# Editing a minibinder against MraZ

The target is the transcriptional regulator MraZ from a Planctomycetota bacterium.

Target sequence: MVFTGESFHSLDTKHRVFVPKRFQNVLGSAADGPPKLVLTRGFENSLFLFSISGFSAVLRRLKTQPFGGPRMRNMQRRFFSNVHETQLDASGRVVLPEKLRRYAEIQKEVVMVGVADRAEIWDRARWERFDEEGADEYDELDVVLTGDAYVEEPQSDETSLT

Starting binder: SSREEEIRAKAADQINKSLDAIMDYLDENPELADEFFDKIEELSNAVGRRSTSLETILSIAEIMLKQAEKIGVPELISLIKELIEEIKKAMQ

Computed backbone of the complex, before any changes:
Amino acid sequence: MVFTGESFHSLDTKHRVFVPKRFQNVLGSAADGPPKLVLTRGFENSLFLFSISGFSAVLRRLKTQPFGGPRMRNMQRRFFSNVHETQLDASGRVVLPEKLRRYAEIQKEVVMVGVADRAEIWDRARWERFDEEGADEYDELDVVLTGDAYVEEPQSDETSLT
Amino acid sequence: SSREEEIRAKAADQINKSLDAIMDYLDENPELADEFFDKIEELSNAVGRRSTSLETILSIAEIMLKQAEKIGVPELISLIKELIEEIKKAMQ
Repeated sequence: MVFTGESFHSLDTKHRVFVPKRFQNVLGSAADGPPKLVLTRGFENSLFLFSISGFSAVLRRLKTQPFGGPRMRNMQRRFFSNVHETQLDASGRVVLPEKLRRYAEIQKEVVMVGVADRAEIWDRARWERFDEEGADEYDELDVVLTGDAYVEEPQSDETSLT
Repeated sequence: SSREEEIRAKAADQINKSLDAIMDYLDENPELADEFFDKIEELSNAVGRRSTSLETILSIAEIMLKQAEKIGVPELISLIKELIEEIKKAMQ
């Protein structure tokens, strides 16, 4: 299963937000408690939400080393200081840590968006601007999803997803 | 319009406060949470979408009320009735 779809929710006074059931299904069941997940800083002022196994895959791709040079250590500090392992409460909500909320500029309303191997959490207004600004870009997937068979628009092999 | 958007946003804030109280109750009563999770999620999402009408939100809340009445949970019934009153107030 992968994270898909879009869901609109609001933070409560304890800074908790609903995680949709279809996202909870991707997180899986924990034998000894509520579903666990990982929140991280994302890009474009968004947050990432991973399953435990999904985050483990991210760590493997980073190939982190314990005593890298100064540049590697700085990157590690920036990345890992923004990683938060947590769990859902009984009502299916997760607390968004203050540091992450400040980065994402989240006021009250959020959108949760599935992006296959992760979910993303966006401030609602920011997401709406992003979505509106890119509204015409969806048809560009035609080249990616169908390969080179469709040449009615500019064709680019470098835009193929493999 | 800008006025309609402002009214809808203020309504959403008040409705979400009532919904938060329901979710807080379910956190303290986890055996009930599974019974209401789908309706809570549906409500939270519907309130968050600006295009969802208050009438649609009311219909979801009324279904949740019937579920609570069938089970016979007085505290939850009271909280859901408060939610419904907030929705109806916003519809005036």

Nothing here was measured in the lab: all structures and effects on binding are a model's predictions.

## D20S, E41R and S44R

What do D20S, E41R and S44R do to predicted affinity? They lower it sharply.

In the starting binder, D20 on helix 1 lies against the target's like-charged D12. On helix 2, E41 packs against the target's P20 and K21 and hydrogen-bonds to the K21 backbone, while S44 hydrogen-bonds to the target's H9. The variant has no reliable pose. Bulky, positive arginines may fit poorly near K21, but no single edit can be blamed. The starting binder remains the best design so far.

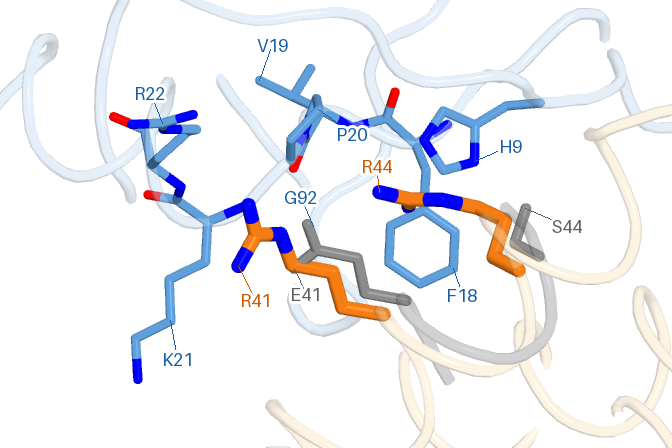
E41R and S44R laid onto the earlier pose near the target's H9, F18, P20 and K21, with old side chains gray, new ones orange and target residues blue. Only one of the repeated predictions is pictured each time, with dashes for its possible hydrogen bonds; the description keeps to bonds found in a majority of the models.

## F37Q, D38V and G48S

Do F37Q, D38V and G48S make a better binder? No, it is predicted to be about the same.

All three sit on helix 2. F37 packs against the target's F18, K21, Q24 and S91, whereas glutamine hydrogen-bonds to Q24 and the A90 backbone. V38 gives up a salt bridge to the target's K21, and S48 adds packing against its F8 and H9. Gains and losses may cancel, and the edits are not kept.

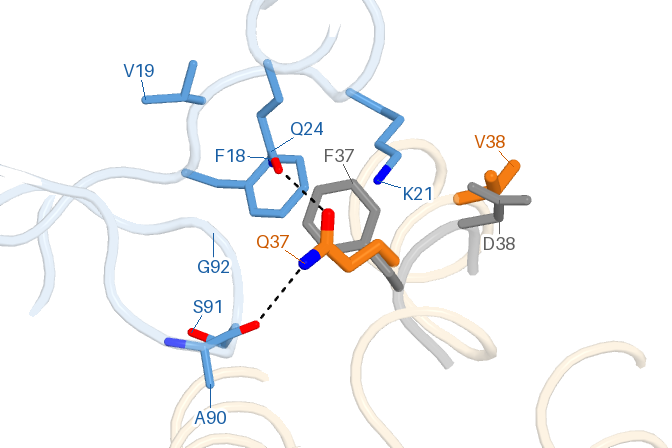
F37Q and D38V beside the target's F18, K21, Q24 and A90.

## D20N and R50Y

If we introduce D20N and R50Y, should we expect improvement? No, expect no meaningful change.

N20 still rests on the target's D12, without the charge repulsion. In the loop after helix 2, Y50 replaces arginine's salt bridge to the target's E109 with a hydrogen bond and packing, and lies against the target's R124 without a competing positive charge. Relieving repulsion may only offset the lost salt bridge. The starting binder stays.

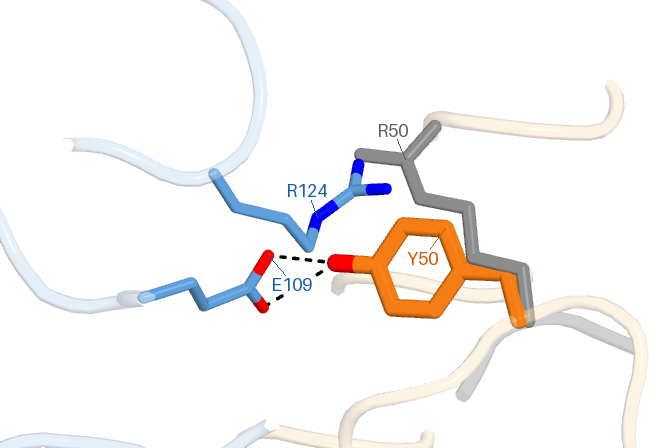
R50Y with the target's E109 and R124.

## D24N

Is D24N favourable or unfavourable for binding? Neither; it looks neutral in the model.

The binder's D24, on helix 1, forms salt bridges with the target's R16 and R93 but also sits near its negative D12. Asparagine hydrogen-bonds to the same arginines and avoids that repulsion. A similarly sized polar group seems sufficient here, even without charge. The edit is not adopted.

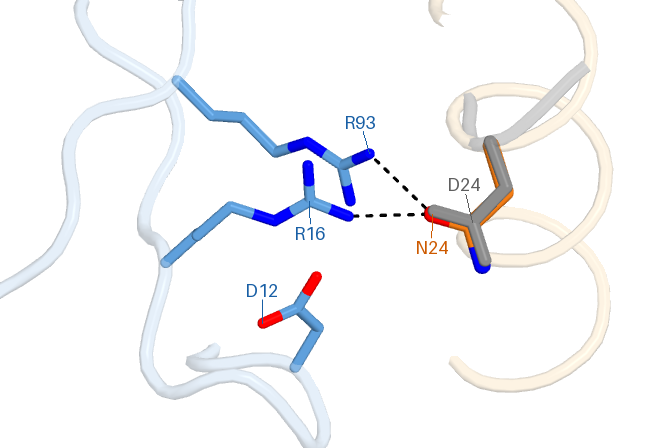
D24N among the target's D12, R16 and R93.

## D24E and E41T

How do D24E and E41T affect predicted affinity? It falls a long way.

The model cannot place this variant with confidence. Glutamate lengthens the binder side chain that meets the target's R16 and R93, while threonine removes the acid beside its K21. Either could be responsible, and both are discarded.

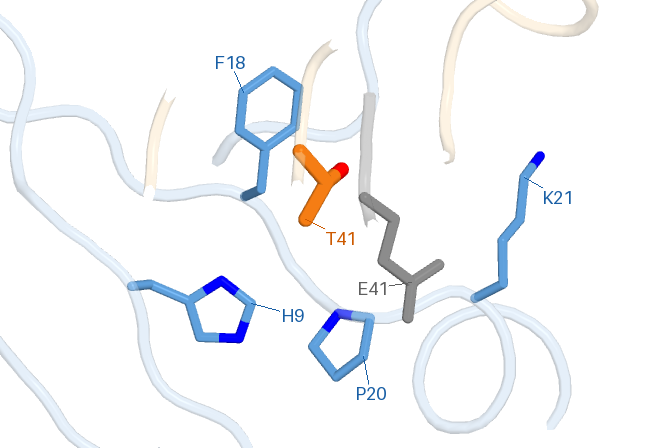
E41T near the target's H9, F18, P20 and K21.

## D20S and E41V

Is the binder better with D20S and E41V? No, it is predicted to be much worse.

Again no dependable pose emerges. Valine cannot make the side-chain hydrogen bond that E41 offers the target's K21 backbone. Arginine, threonine and valine all remove the acid at binder position 41, suggesting that it matters, though each comes with other edits, here the shortening of D20 to serine. Neither edit is kept.

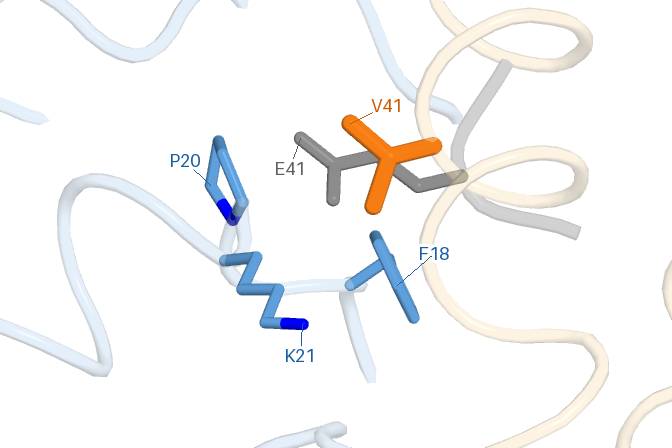
E41V beside the target's F18, P20 and K21.

## S78G

Should we expect S78G to improve the binder? No, predicted binding is essentially unchanged.

This position on helix 4 has no lasting contact with the target as either serine or glycine. Glycine tends to destabilise helices, but no cost is evident here. The starting binder is still the best design so far.

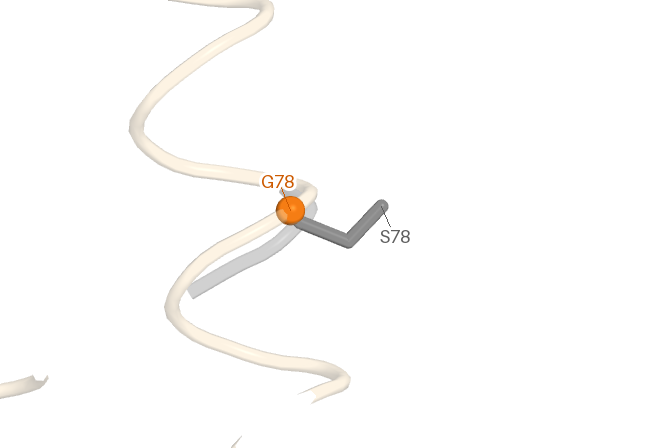
S78G, with no target residue close enough to be drawn.

## D20N, G48M and R50Y

Are D20N, G48M and R50Y together favourable or unfavourable? Favourable, the model predicts.

The binder's G48 offers only a backbone hydrogen bond to the target's R124. Methionine keeps it and spreads a long, flexible side chain over the target's F8, H9, S10 and E109. N20 now hydrogen-bonds to the target's R93 and Y50 to its E109, although the binder's S44 and N45 lose their hydrogen bonds to the target.

Since D20N and R50Y were neutral as a pair, G48M makes the difference in this background, probably by covering more surface than glycine or serine can. All three edits carry forward.

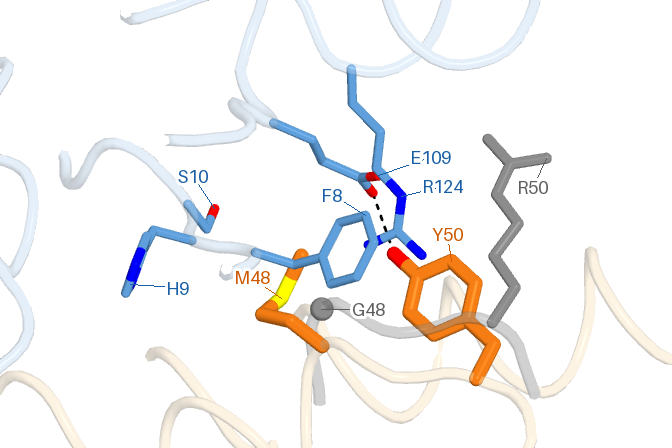
G48M and R50Y with the target's F8, H9, S10, E109 and R124.

## A33V and Q67K

What do A33V and Q67K do to predicted affinity? They raise it.

On helix 2, the binder's residue 33 packs against the target's A90 before and after, and the larger valine may fit more snugly. Residue 67, on helix 3, has no steady target contact in either form. The contacts do not reveal which edit helps, and both join the best design so far.

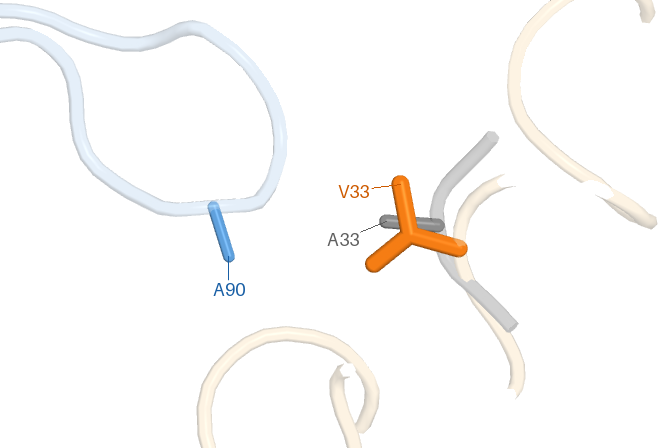
A33V next to the target's A90.

## D24E and I63L

Do D24E and I63L make a better binder? No, a far worse one by prediction.

Despite keeping its charge, E24 loses the salt bridges to the target's R16 and R93. The binder's N20 also lets go of R93, and its D27 loses contact with the target's D89 and S91 backbone. Position 63, on helix 3, stays off the interface. The likelier cause is that glutamate is too long for this polar network, though I63L could disturb the fold. Both are dropped.

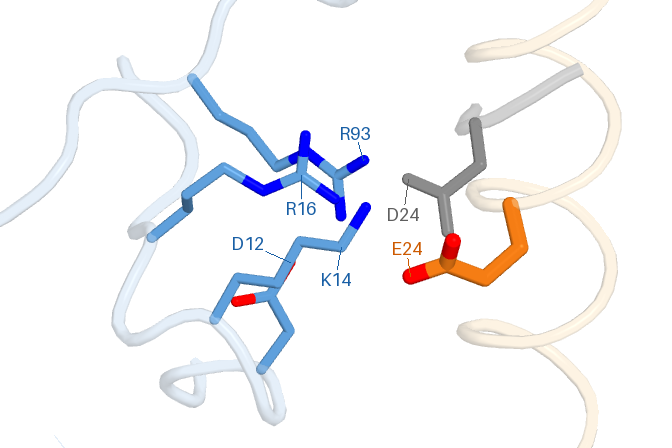
D24E near the target's D12, K14, R16 and R93.

## N20Q and D27Q

If we introduce N20Q and D27Q, should binding improve? No, expect a steep decline.

On helix 1, D27 forms a salt bridge with the target's R93 and hydrogen-bonds to S91 and the backbone of A90 and S91, despite the negative D89 nearby. N20 also bonds to R93. With glutamines, no confident placement remains. Extra length at either position, or the lost charge, may undo this arrangement. The best design so far stands.

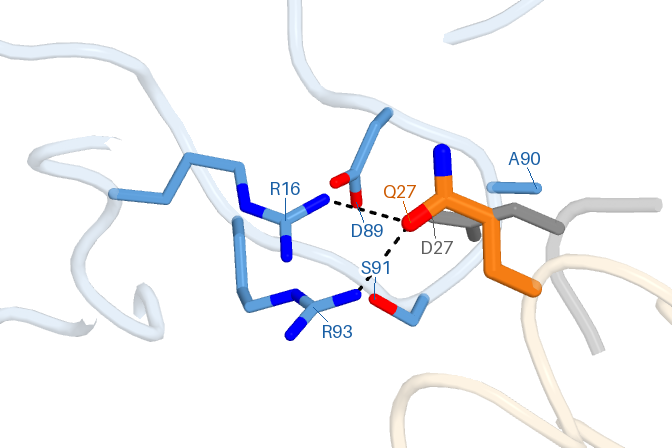
D27Q beside the target's R16, D89, A90, S91 and R93.

## D24Q and D27Y

Are D24Q and D27Y favourable or unfavourable? Strongly unfavourable in the prediction.

The variant finds no convincing pose. Both binder aspartates that pair with the target's R93 become larger and neutral. Because D24N was tolerated earlier, lost charge at 24 is probably not the whole story; added bulk or the loss of D27 may matter more. Neither edit is retained.

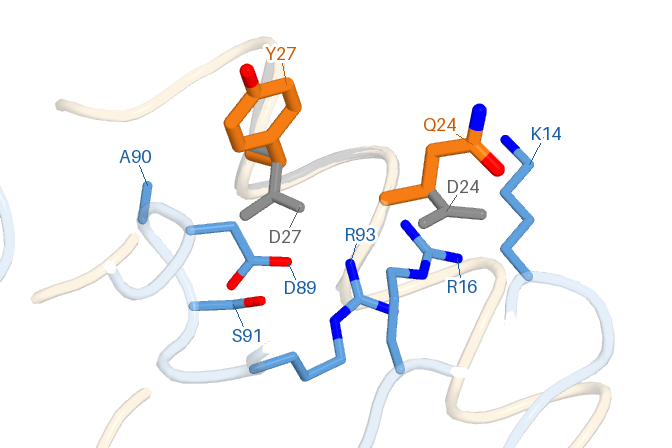
D24Q and D27Y laid onto the earlier pose near the target's R16, D89, S91 and R93.

## D24W

What happens to predicted affinity with D24W? It drops sharply.

Tryptophan packs against the target's K14 and abandons R16 and R93. As with glutamate, the binder's neighbouring N20 and D27 lose contacts too, and new packing by its M23 and F37 does not compensate. This lone edit supports the idea that position 24 needs a short polar side chain. D24 stays.

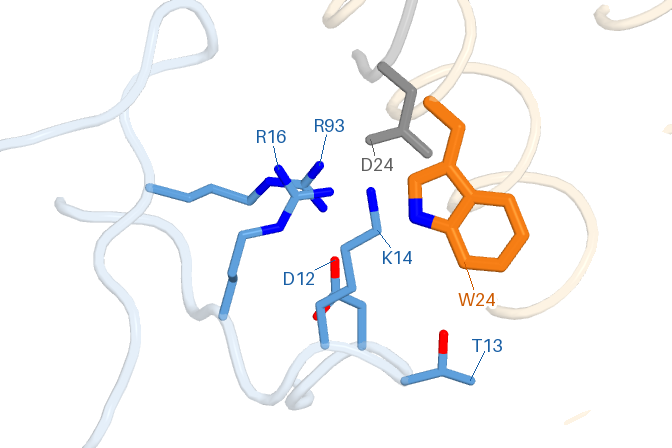
D24W among the target's D12, K14, R16 and R93.

## E41D

Does E41D make a better binder? Yes, a much better one by prediction.

Like glutamate in the best design so far, aspartate packs against the target's F18 and K21 and hydrogen-bonds to the K21 backbone. What changes is that the binder's I40 and S44 now also pack against F18. The shorter acid may let helix 2 settle closer while preserving the bond, which would fit the poor showing of the variants without an acid here. E41D is kept.

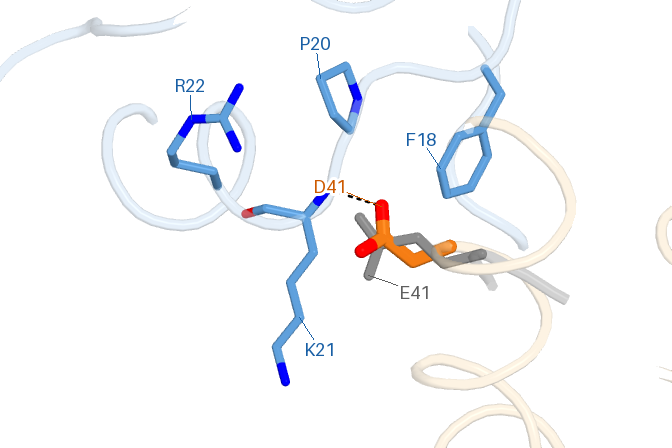
E41D with the target's F18, P20, K21 and R22.

## D13W and M23Y

Should we expect improvement from D13W and M23Y? No, expect a large decline.

On helix 1, D13 forms a salt bridge with the target's K108, and M23 packs against its S91 and R93. Neither aromatic replacement holds a steady contact. The binder shifts, and its N20 leaves the target's D12 and R93. Lost charge pairing or excess bulk could be responsible, and both edits are set aside.

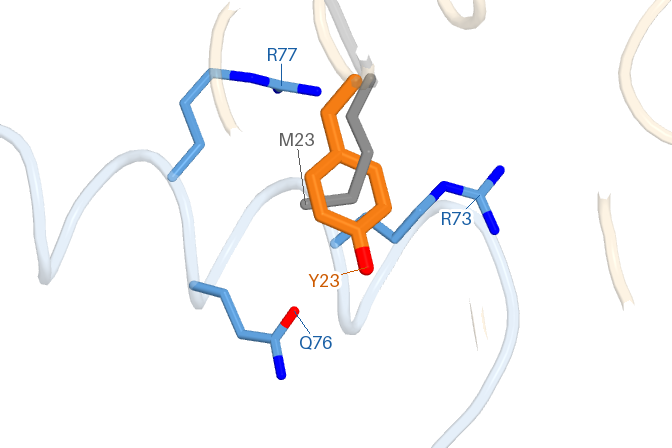
M23Y, with the old binder laid onto the new pose, near the target's R73, Q76 and R77.

## L26P

Is L26P favourable or unfavourable? It is predicted to be very unfavourable.

The binder's L26 only grazes the target's A90 and S91, but it lies within helix 1, where proline would interrupt the backbone hydrogen bonding. The pose moves: the binder's N16 gains contacts, while D13, N20 and M23 lose theirs with the target's K108, D12 and R93, respectively. A distorted helix is the probable cause, and leucine stays.

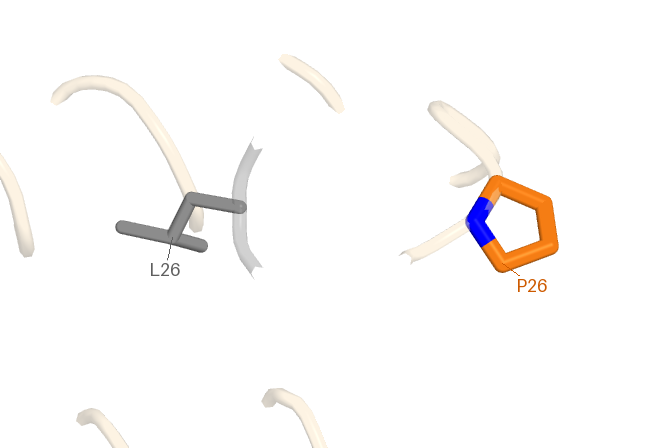
L26P, with the old binder laid onto the new pose and no target residue close enough to be drawn.

## The resulting design

The best design overall carries D20N, A33V, E41D, G48M, R50Y and Q67K. It has a confidently modelled interface and is predicted to bind far better than the starting binder.

Final binder: SSREEEIRAKAADQINKSLNAIMDYLDENPELVDEFFDKIDELSNAVMRYSTSLETILSIAEIMLKKAEKIGVPELISLIKELIEEIKKAMQ

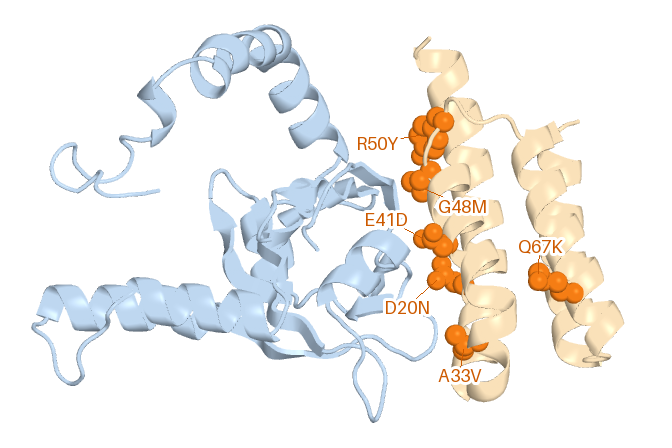
The whole final complex, with the target pale blue, the binder pale orange and side chains that differ from the start as orange spheres.

## What MraZ wants from a binder

Along binder helix 1, the predictions favour short polar side chains facing the target's R16, R93 and the loop around S91: aspartate or asparagine at 20 and 24, and aspartate at 27. The binder's M23 packs alongside, and its D13 pairs with the target's K108.

Along helix 2, they favour aspartate at 41, bonded to the target's K21 backbone, with the binder's F37, I40 and S44 packed around the target's F18. Methionine at 48 covers the target strand from F8 to S10. Valine at 33 and tyrosine at 50 suit the target's A90 and E109, though neither is tested alone, and there appears to be some latitude at 37 and 38.

The predictions argue against larger side chains at 24 and proline within helix 1. With less certainty, because the edits come in groups, they also discourage removing the acid at 27 or 41, serine or glutamine at 20, and large aromatics at 13 and 23.